# Side-chain swaps in a minibinder against a bacterial DNA starvation/stationary phase protection protein

A phenylalanine, set where a loop runs into a helix, marks this site on the bacterial DNA starvation/stationary phase protection protein. A 77-residue minibinder covered its ring with one helix and a loop, and laid a second helix across the neighbouring surface. Every structure and binding effect described here was predicted by computation, and none was measured.

Target sequence: MAQIKSPLKEQAIQGVAVELQSSLVEMIDLSLLGKQAHWNVFGPNFLSLHQQLDTLVDAFRLLSDEMAERCVTLGVSPDGLAKTVASHSRLDPLPPGRIPDAQAIELMCDRMGTVIQRQRERLEKIEAQDPVTHDLFIKSLETLEKHHWMLRSQKA

Starting binder: GPTAEELYEMLKEKYKEMARKAGMDPDDFSEKDIQNDFKKWYKYVAQLLLKFYGDQLTQEEIDALINMGKDILEVYP

Modelled complex:
Amino acid sequence: MAQIKSPLKEQAIQGVAVELQSSLVEMIDLSLLGKQAHWNVFGPNFLSLHQQLDTLVDAFRLLSDEMAERCVTLGVSPDGLAKTVASHSRLDPLPPGRIPDAQAIELMCDRMGTVIQRQRERLEKIEAQDPVTHDLFIKSLETLEKHHWMLRSQKA
Amino acid sequence: GPTAEELYEMLKEKYKEMARKAGMDPDDFSEKDIQNDFKKWYKYVAQLLLKFYGDQLTQEEIDALINMGKDILEVYP
Repeated sequence: MAQIKSPLKEQAIQGVAVELQSSLVEMIDLSLLGKQAHWNVFGPNFLSLHQQLDTLVDAFRLLSDEMAERCVTLGVSPDGLAKTVASHSRLDPLPPGRIPDAQAIELMCDRMGTVIQRQRERLEKIEAQDPVTHDLFIKSLETLEKHHWMLRSQKA
Repeated sequence: GPTAEELYEMLKEKYKEMARKAGMDPDDFSEKDIQNDFKKWYKYVAQLLLKFYGDQLTQEEIDALINMGKDILEVYP
């Protein structure tokens, strides 16, 4: 008979991994949306926004890596396949084609705000089960909220 | 370091090059449009450096970033 594990510990690992996986999918989708906007933005704010969007993509990719590696550490295989992102991300796509600079700011702020809100909800589910993953989500939120504030500031 | 005007002129040429690569005509943008985008670009770069890399900057470097921001707003209100 295999080693008996606590049902609560195994359920806690599975529950935490679900939250990490959902966030991983959204971070990957944000990086794709950021690149889509980066390639398609036009208008008088092009210089500032073209560079800022690429910096955002870099931040989203680093956070996605941290979430995926936490899954691995917990003994759970993360799923970052394109088909998985397409079917499980609940972020709205960007409109097709060229995107006016003011609209790109609004759309990316909206998608980032959605991810921030969902990570805050997940933080509550994780708090009692895994303090290390809880700390990871706090760090992720700190980074996302700083970038969100900076992007929102470009509207002035 | 450069003055606000020198920094603007260096970045204006970069802006035109990047705009053409993105399929835009730089001549469709007024000097004021480009100046406003320069102000937004500088604000973003300064915020990025201070918010994410501020512990790697000396006080002299921090003061220089803030003073350049003030100079830019004086020259390009």

Each variant was built on and compared with the baseline, meaning the best design up to that point, beginning with the starting binder. All swaps were in the binder.

1. F29E and D37Y replaced a loop phenylalanine lying against target G43 and P44, and an aspartate that hydrogen-bonded to target S48 and the backbone of F46, L47 and S48. Computed binding went down sharply. No reliable pose emerged; losing the aspartate's bonds was a plausible cause, though either swap could have been responsible.

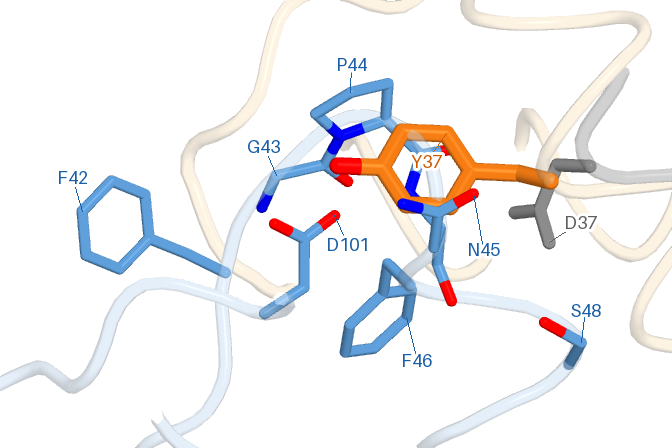
D37Y overlaid on the earlier pose near target N45, F46 and S48, with the old side chain gray, the new one orange and target residues blue. The close-ups each come from a single predicted structure, whose polar contacts are dashed; the text goes by what most predictions agree on, which may be fewer bonds.

2. Y44W enlarged a second-helix ring that rested on target Q52 and T55. Predicted binding improved, and this became the baseline. The tryptophan kept both contacts and added target Q51 and M150, so the broader ring probably helped by bridging two target helices. Binder K43 also reached target S153, and binder L48 reached M150.

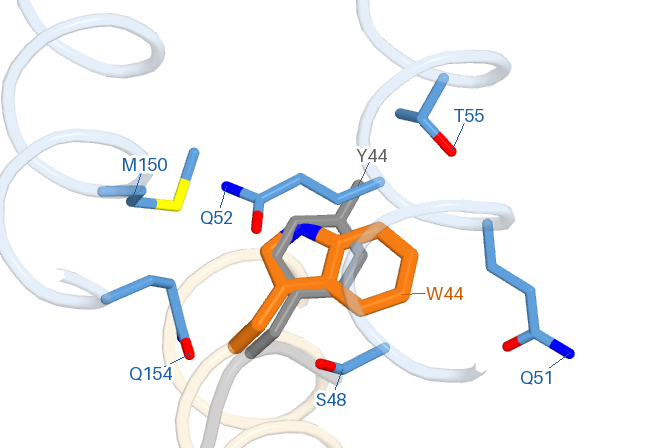
Y44W among target Q51, Q52, T55 and M150.

3. M24N put a small amide in place of a loop methionine touching target F42 and F46. Predicted binding was essentially unchanged, and the baseline stayed. The asparagine gave up F46 but hydrogen-bonded to target R98, while binder A19 met F46, perhaps making an even trade.

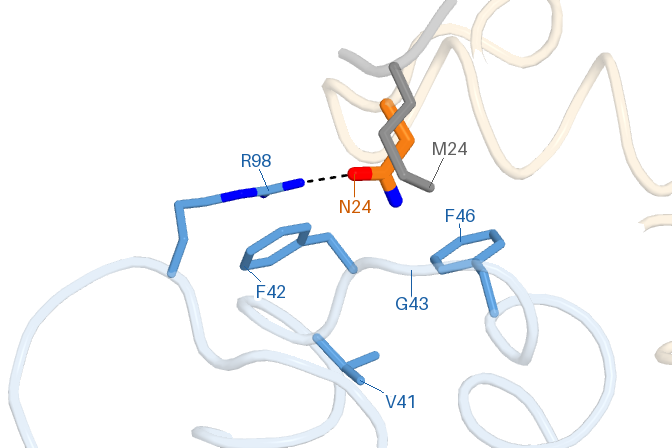
M24N beside target F42, F46 and R98.

4. Y15L and L48I changed a first-helix tyrosine that touched target L47 and bonded to the P44 backbone, and a second-helix leucine against target T55 and M150. The predicted effect was strongly negative. The complex could not be modelled with confidence, leaving the lost hydroxyl and isoleucine's branching as unseparated suspects.

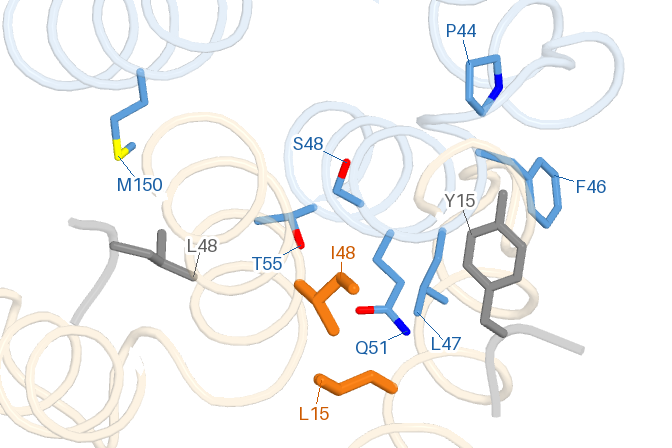
Y15L and L48I overlaid on the earlier pose, with target P44, L47, T55 and M150.

5. D33I made a second-helix residue next to target P44 hydrophobic. Computed binding fell steeply, with no dependable pose. That modest contact did not explain so large a loss, although the aspartate may have helped to stabilize the binder's own helix.

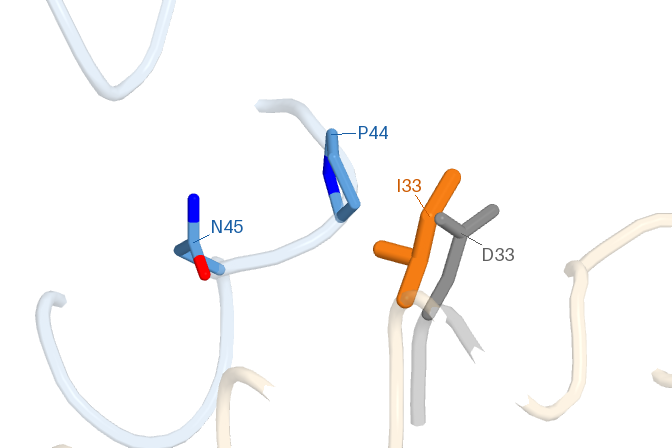
D33I overlaid on the earlier pose beside target P44 and N45.

6. A22S and F52W altered a first-helix alanine on target F46 and a second-helix phenylalanine among target T143, K146, H147 and M150. Predicted binding was reduced. Both new residues kept those neighbours, and the serine's backbone bonded to target R98, but binder K51 lost its backbone bond to K146. The bulkier ring may have nudged the helix, though neither swap was tested alone.

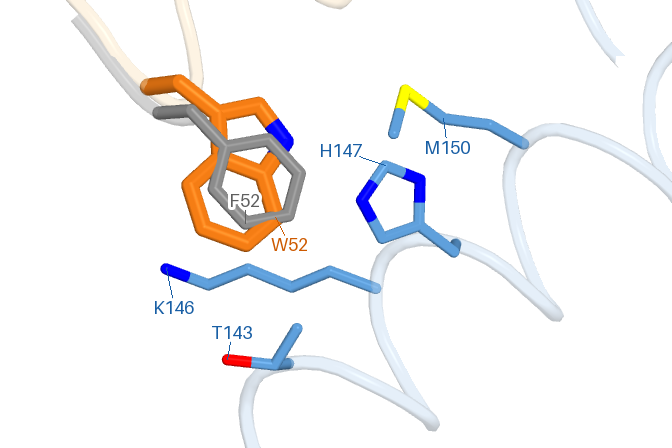
F52W among target T143, K146, H147 and M150.

7. K43S shortened a second-helix lysine that leaned on target S153 and bonded to its backbone. Computed binding held roughly level, and the swap was not kept. The serine made no lasting contact with the target, suggesting that the lysine's interactions contributed little.

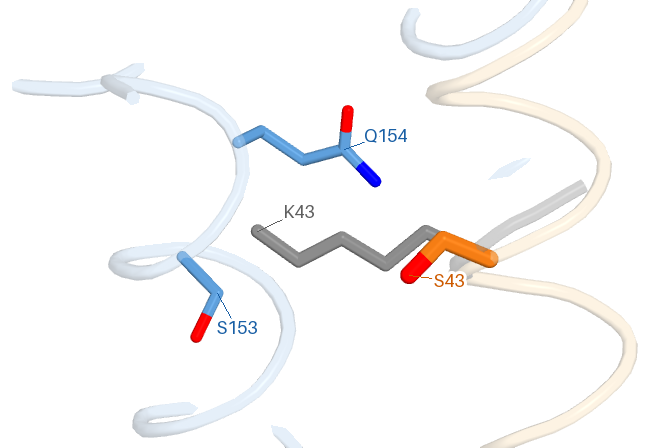
K43S near target S153 and Q154.

8. K40F placed a ring where a second-helix lysine had hydrogen-bonded with target Q154. Predicted binding was greatly reduced, and the binder's placement became uncertain. A rigid, bulky hydrophobe was probably hard to accommodate in this polar corner.

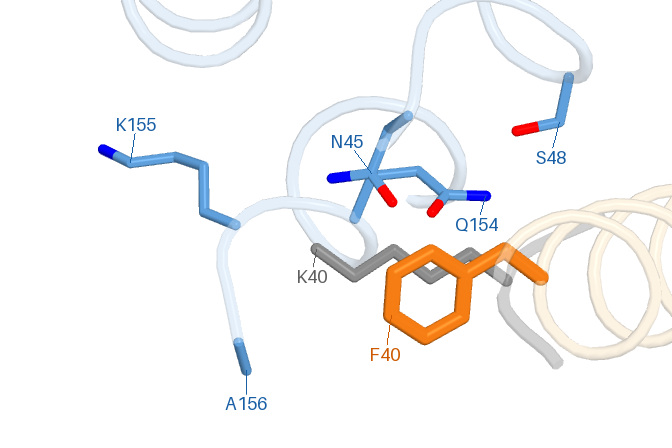
K40F with target N45, S48 and Q154.

9. A22M and K40A lengthened the alanine on target F46 and trimmed the lysine bonded to target Q154. Computed binding went up, and both entered the baseline. The methionine reached target V41 and H50 as well as F46, while the new alanine still bonded to Q154 through its backbone. The added packing may have outweighed losses such as binder D37's bond to F46, but the gain belonged to the pair.

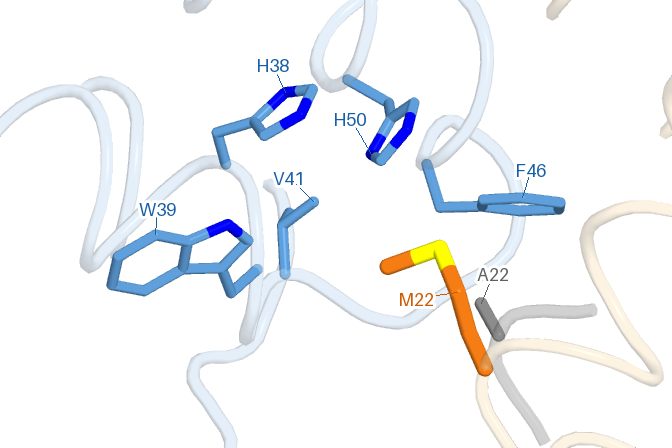
A22M against target V41, F46 and H50.

10. D33L and F52I replaced the aspartate by target P44 and the ring lying on target T143, K146, H147 and M150. The predicted effect was large and negative, with no trustworthy pose to inspect. Given the earlier result with D33I, a hydrophobe at binder position 33 could have sufficed.

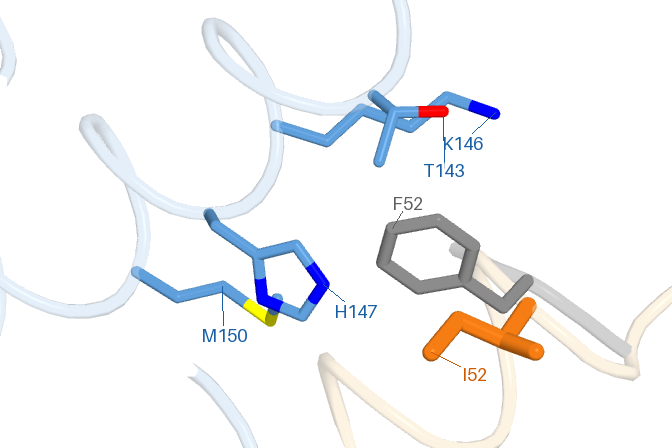
F52I overlaid on the earlier pose among target T143, K146, H147 and M150.

11. D37M and Q47F exchanged the aspartate bonded to target L47 and S48, and a second-helix glutamine on target W149 and M150. Computed binding dropped far below the baseline, and no convincing complex formed. Methionine could hardly have reproduced the carboxylate's bonds, although the new phenylalanine may also have hurt.

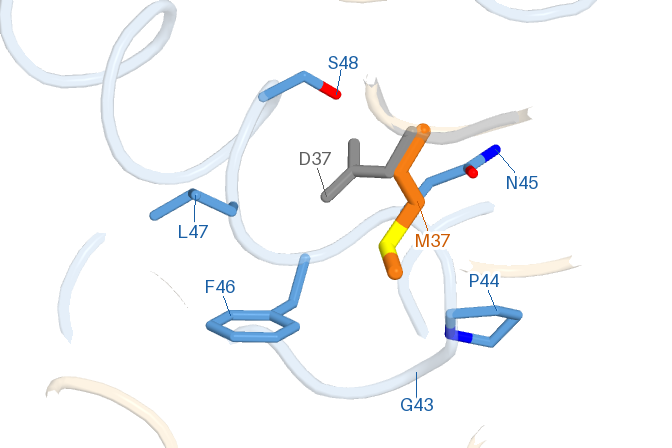
D37M overlaid on the earlier pose near target N45, F46, L47 and S48.

12. Y15L and Q47L substituted leucines for the tyrosine contacting target P44, F46 and L47 and the glutamine on target W149 and M150. Predicted binding went down. Binder L15 still touched target F46 and L47 but lacked the bond to the P44 backbone, and binder L47 kept only W149. The missing tyrosine hydroxyl was a plausible cause.

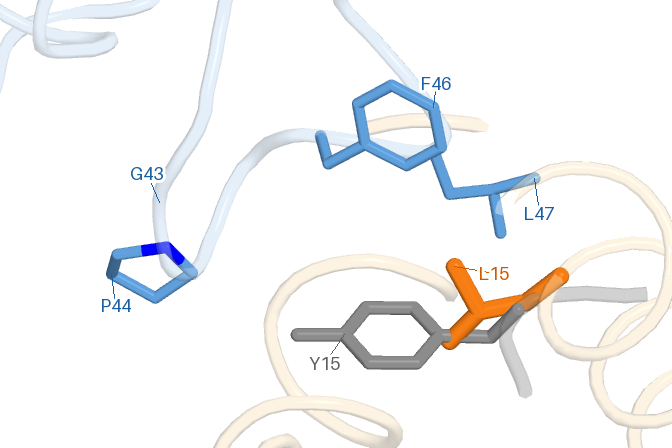
Y15L beside target P44, F46 and L47.

13. M22H and F52Y introduced more polar side chains at the methionine on target V41, F46 and H50 and the phenylalanine on target T143, K146, H147 and M150. The predicted effect was severely negative. The histidine traded V41 for target W39 and made a backbone bond to R98; the tyrosine lost T143 and bonded to H147. Burying polar groups may have cost more than those bonds repaid.

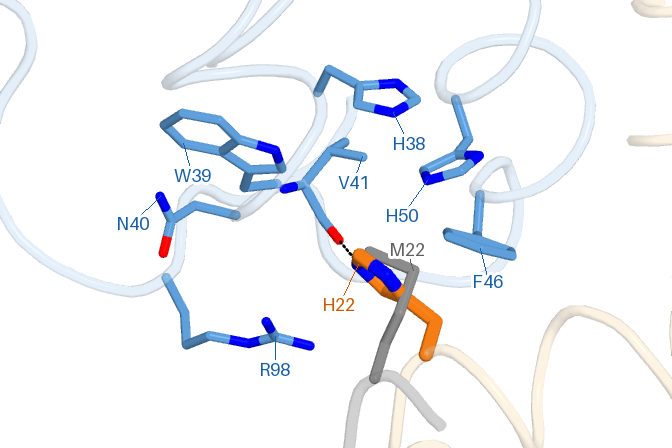
M22H with target W39, F46, H50 and R98.

14. K51T and F52M changed a lysine that touched target W149 and made a backbone bond to K146, along with the adjacent phenylalanine on target T143, K146, H147 and M150. The predicted effect was positive, and both were carried forward. The threonine lay against K146, and the methionine against K146 and M150. These sparser contacts did not explain the gain, though a flexible methionine may have fitted more easily.

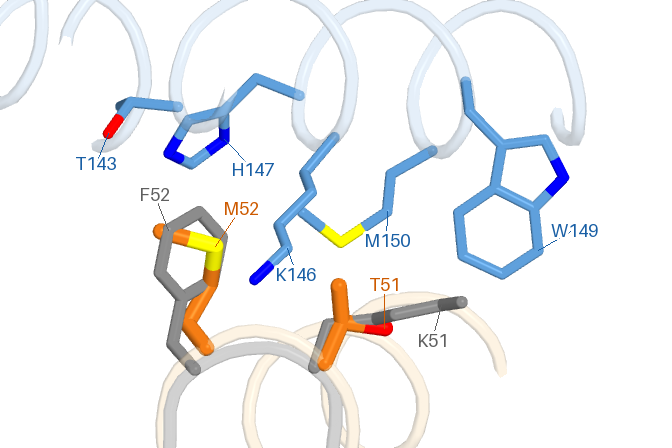
K51T and F52M near target K146, W149 and M150.

15. W44T removed the large ring spanning target Q51, Q52, T55 and M150. Computed binding went down heavily. The threonine retained only Q52 and added a bond to target Q154, while binder A40 lost its own. This supported the idea that the ring's reach across the two helices mattered.

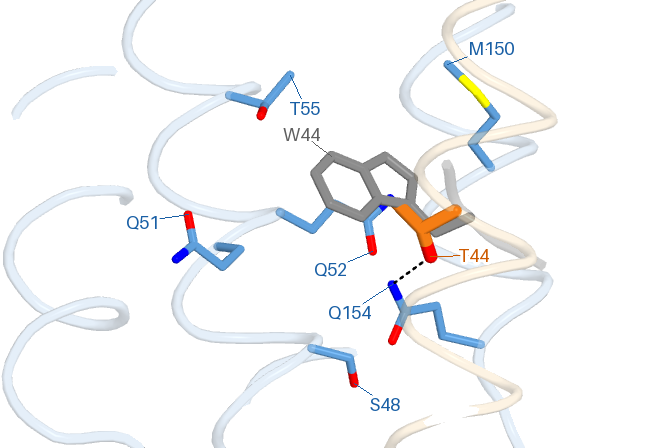
W44T among target Q51, Q52, T55, M150 and Q154.

16. D37H, alone, replaced the aspartate that touched target N45 and bonded to S48 and the backbone of L47 and S48. Predicted binding was much reduced. The histidine sat against target L47 and S48 without any of those bonds. A small carboxylate probably suited the exposed backbone amides at the start of this target helix.

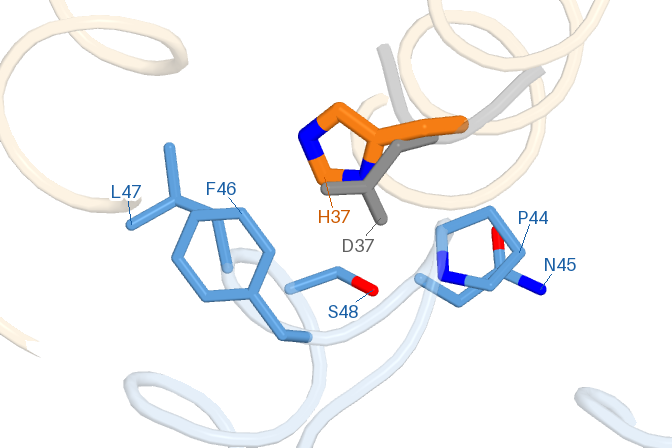
D37H beside target N45, L47 and S48.

17. L11Y and A40K changed a first-helix leucine on target L47 and restored lysine where the alanine's backbone bonded to target Q154. Computed binding rose, making this the baseline. The tyrosine kept L47 and bonded to the target S48 backbone, while the lysine added contact with target N45 and a bond to the Q154 backbone. Either could have outweighed binder D37's lost bond to target L47.

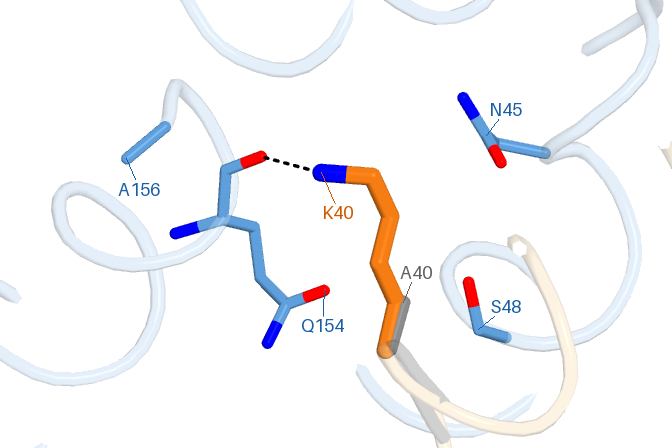
A40K with target N45, S48 and Q154.

18. Q47L, now by itself, replaced the glutamine on target W149 and M150. The predicted effect was about neutral, so the glutamine stayed. Leucine covered the same residues, which suggested that Y15L had caused the loss in variant 12, albeit on a different baseline.

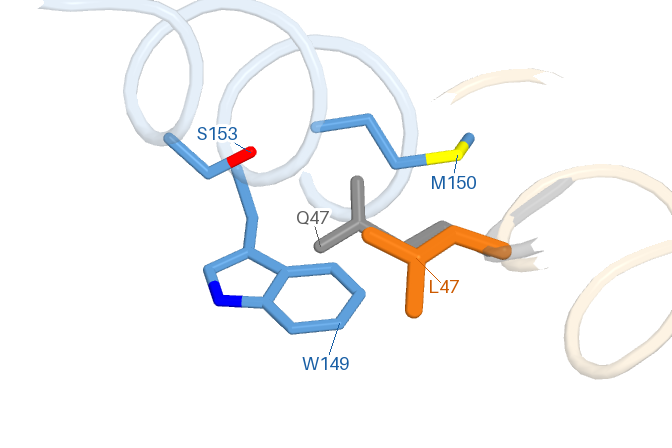
Q47L against target W149 and M150.

19. M22T shortened the methionine resting on target F46 and H50. Computed binding scarcely moved, and the baseline stood. The threonine gave up that packing and made a backbone bond to target R98. Either the bond compensated, or the methionine mattered less than its contacts implied.

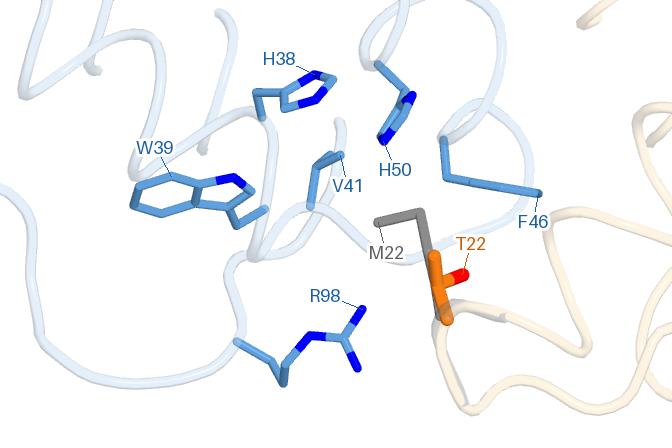
M22T near target F46, H50 and R98.

The best design was variant 17, with predicted binding far above that of the start. It carried L11Y, A22M, Y44W, K51T and F52M, and position 40 had returned to lysine.

Final binder: GPTAEELYEMYKEKYKEMARKMGMDPDDFSEKDIQNDFKKWYKWVAQLLLTMYGDQLTQEEIDALINMGKDILEVYP

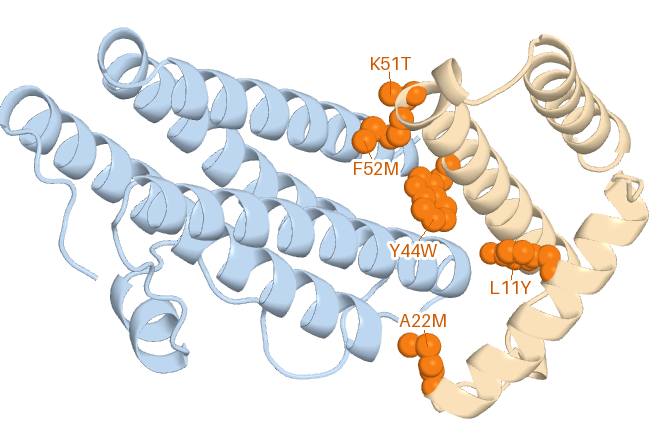
The whole final complex, with the target pale blue, the binder pale orange and side chains that differ from the start as orange spheres.

The predictions most clearly favored an aspartate at binder position 37, hydrogen-bonding around target S48, and a tryptophan at 44, reaching from target Q51 to M150. They also favored keeping binder D33 and, on evidence from paired swaps, Y15. Binder M18, M24, F29 and W41 lined the stretch from target F42 to Q51, though their individual importance was not established. Tyrosine at binder position 11, threonine at 51 and methionine at 52 were each favored as part of a pair, while positions 22, 24, 43 and 47 each tolerated a single swap.

The changes to avoid in the binder, by these predictions, were replacing D37, shrinking W44, and placing a hydrophobe at 33 or a phenylalanine at 40, where lysine and alanine both served. Tryptophan, tyrosine and isoleucine at 52 appeared only in unfavorable pairs, so the case against them was less certain.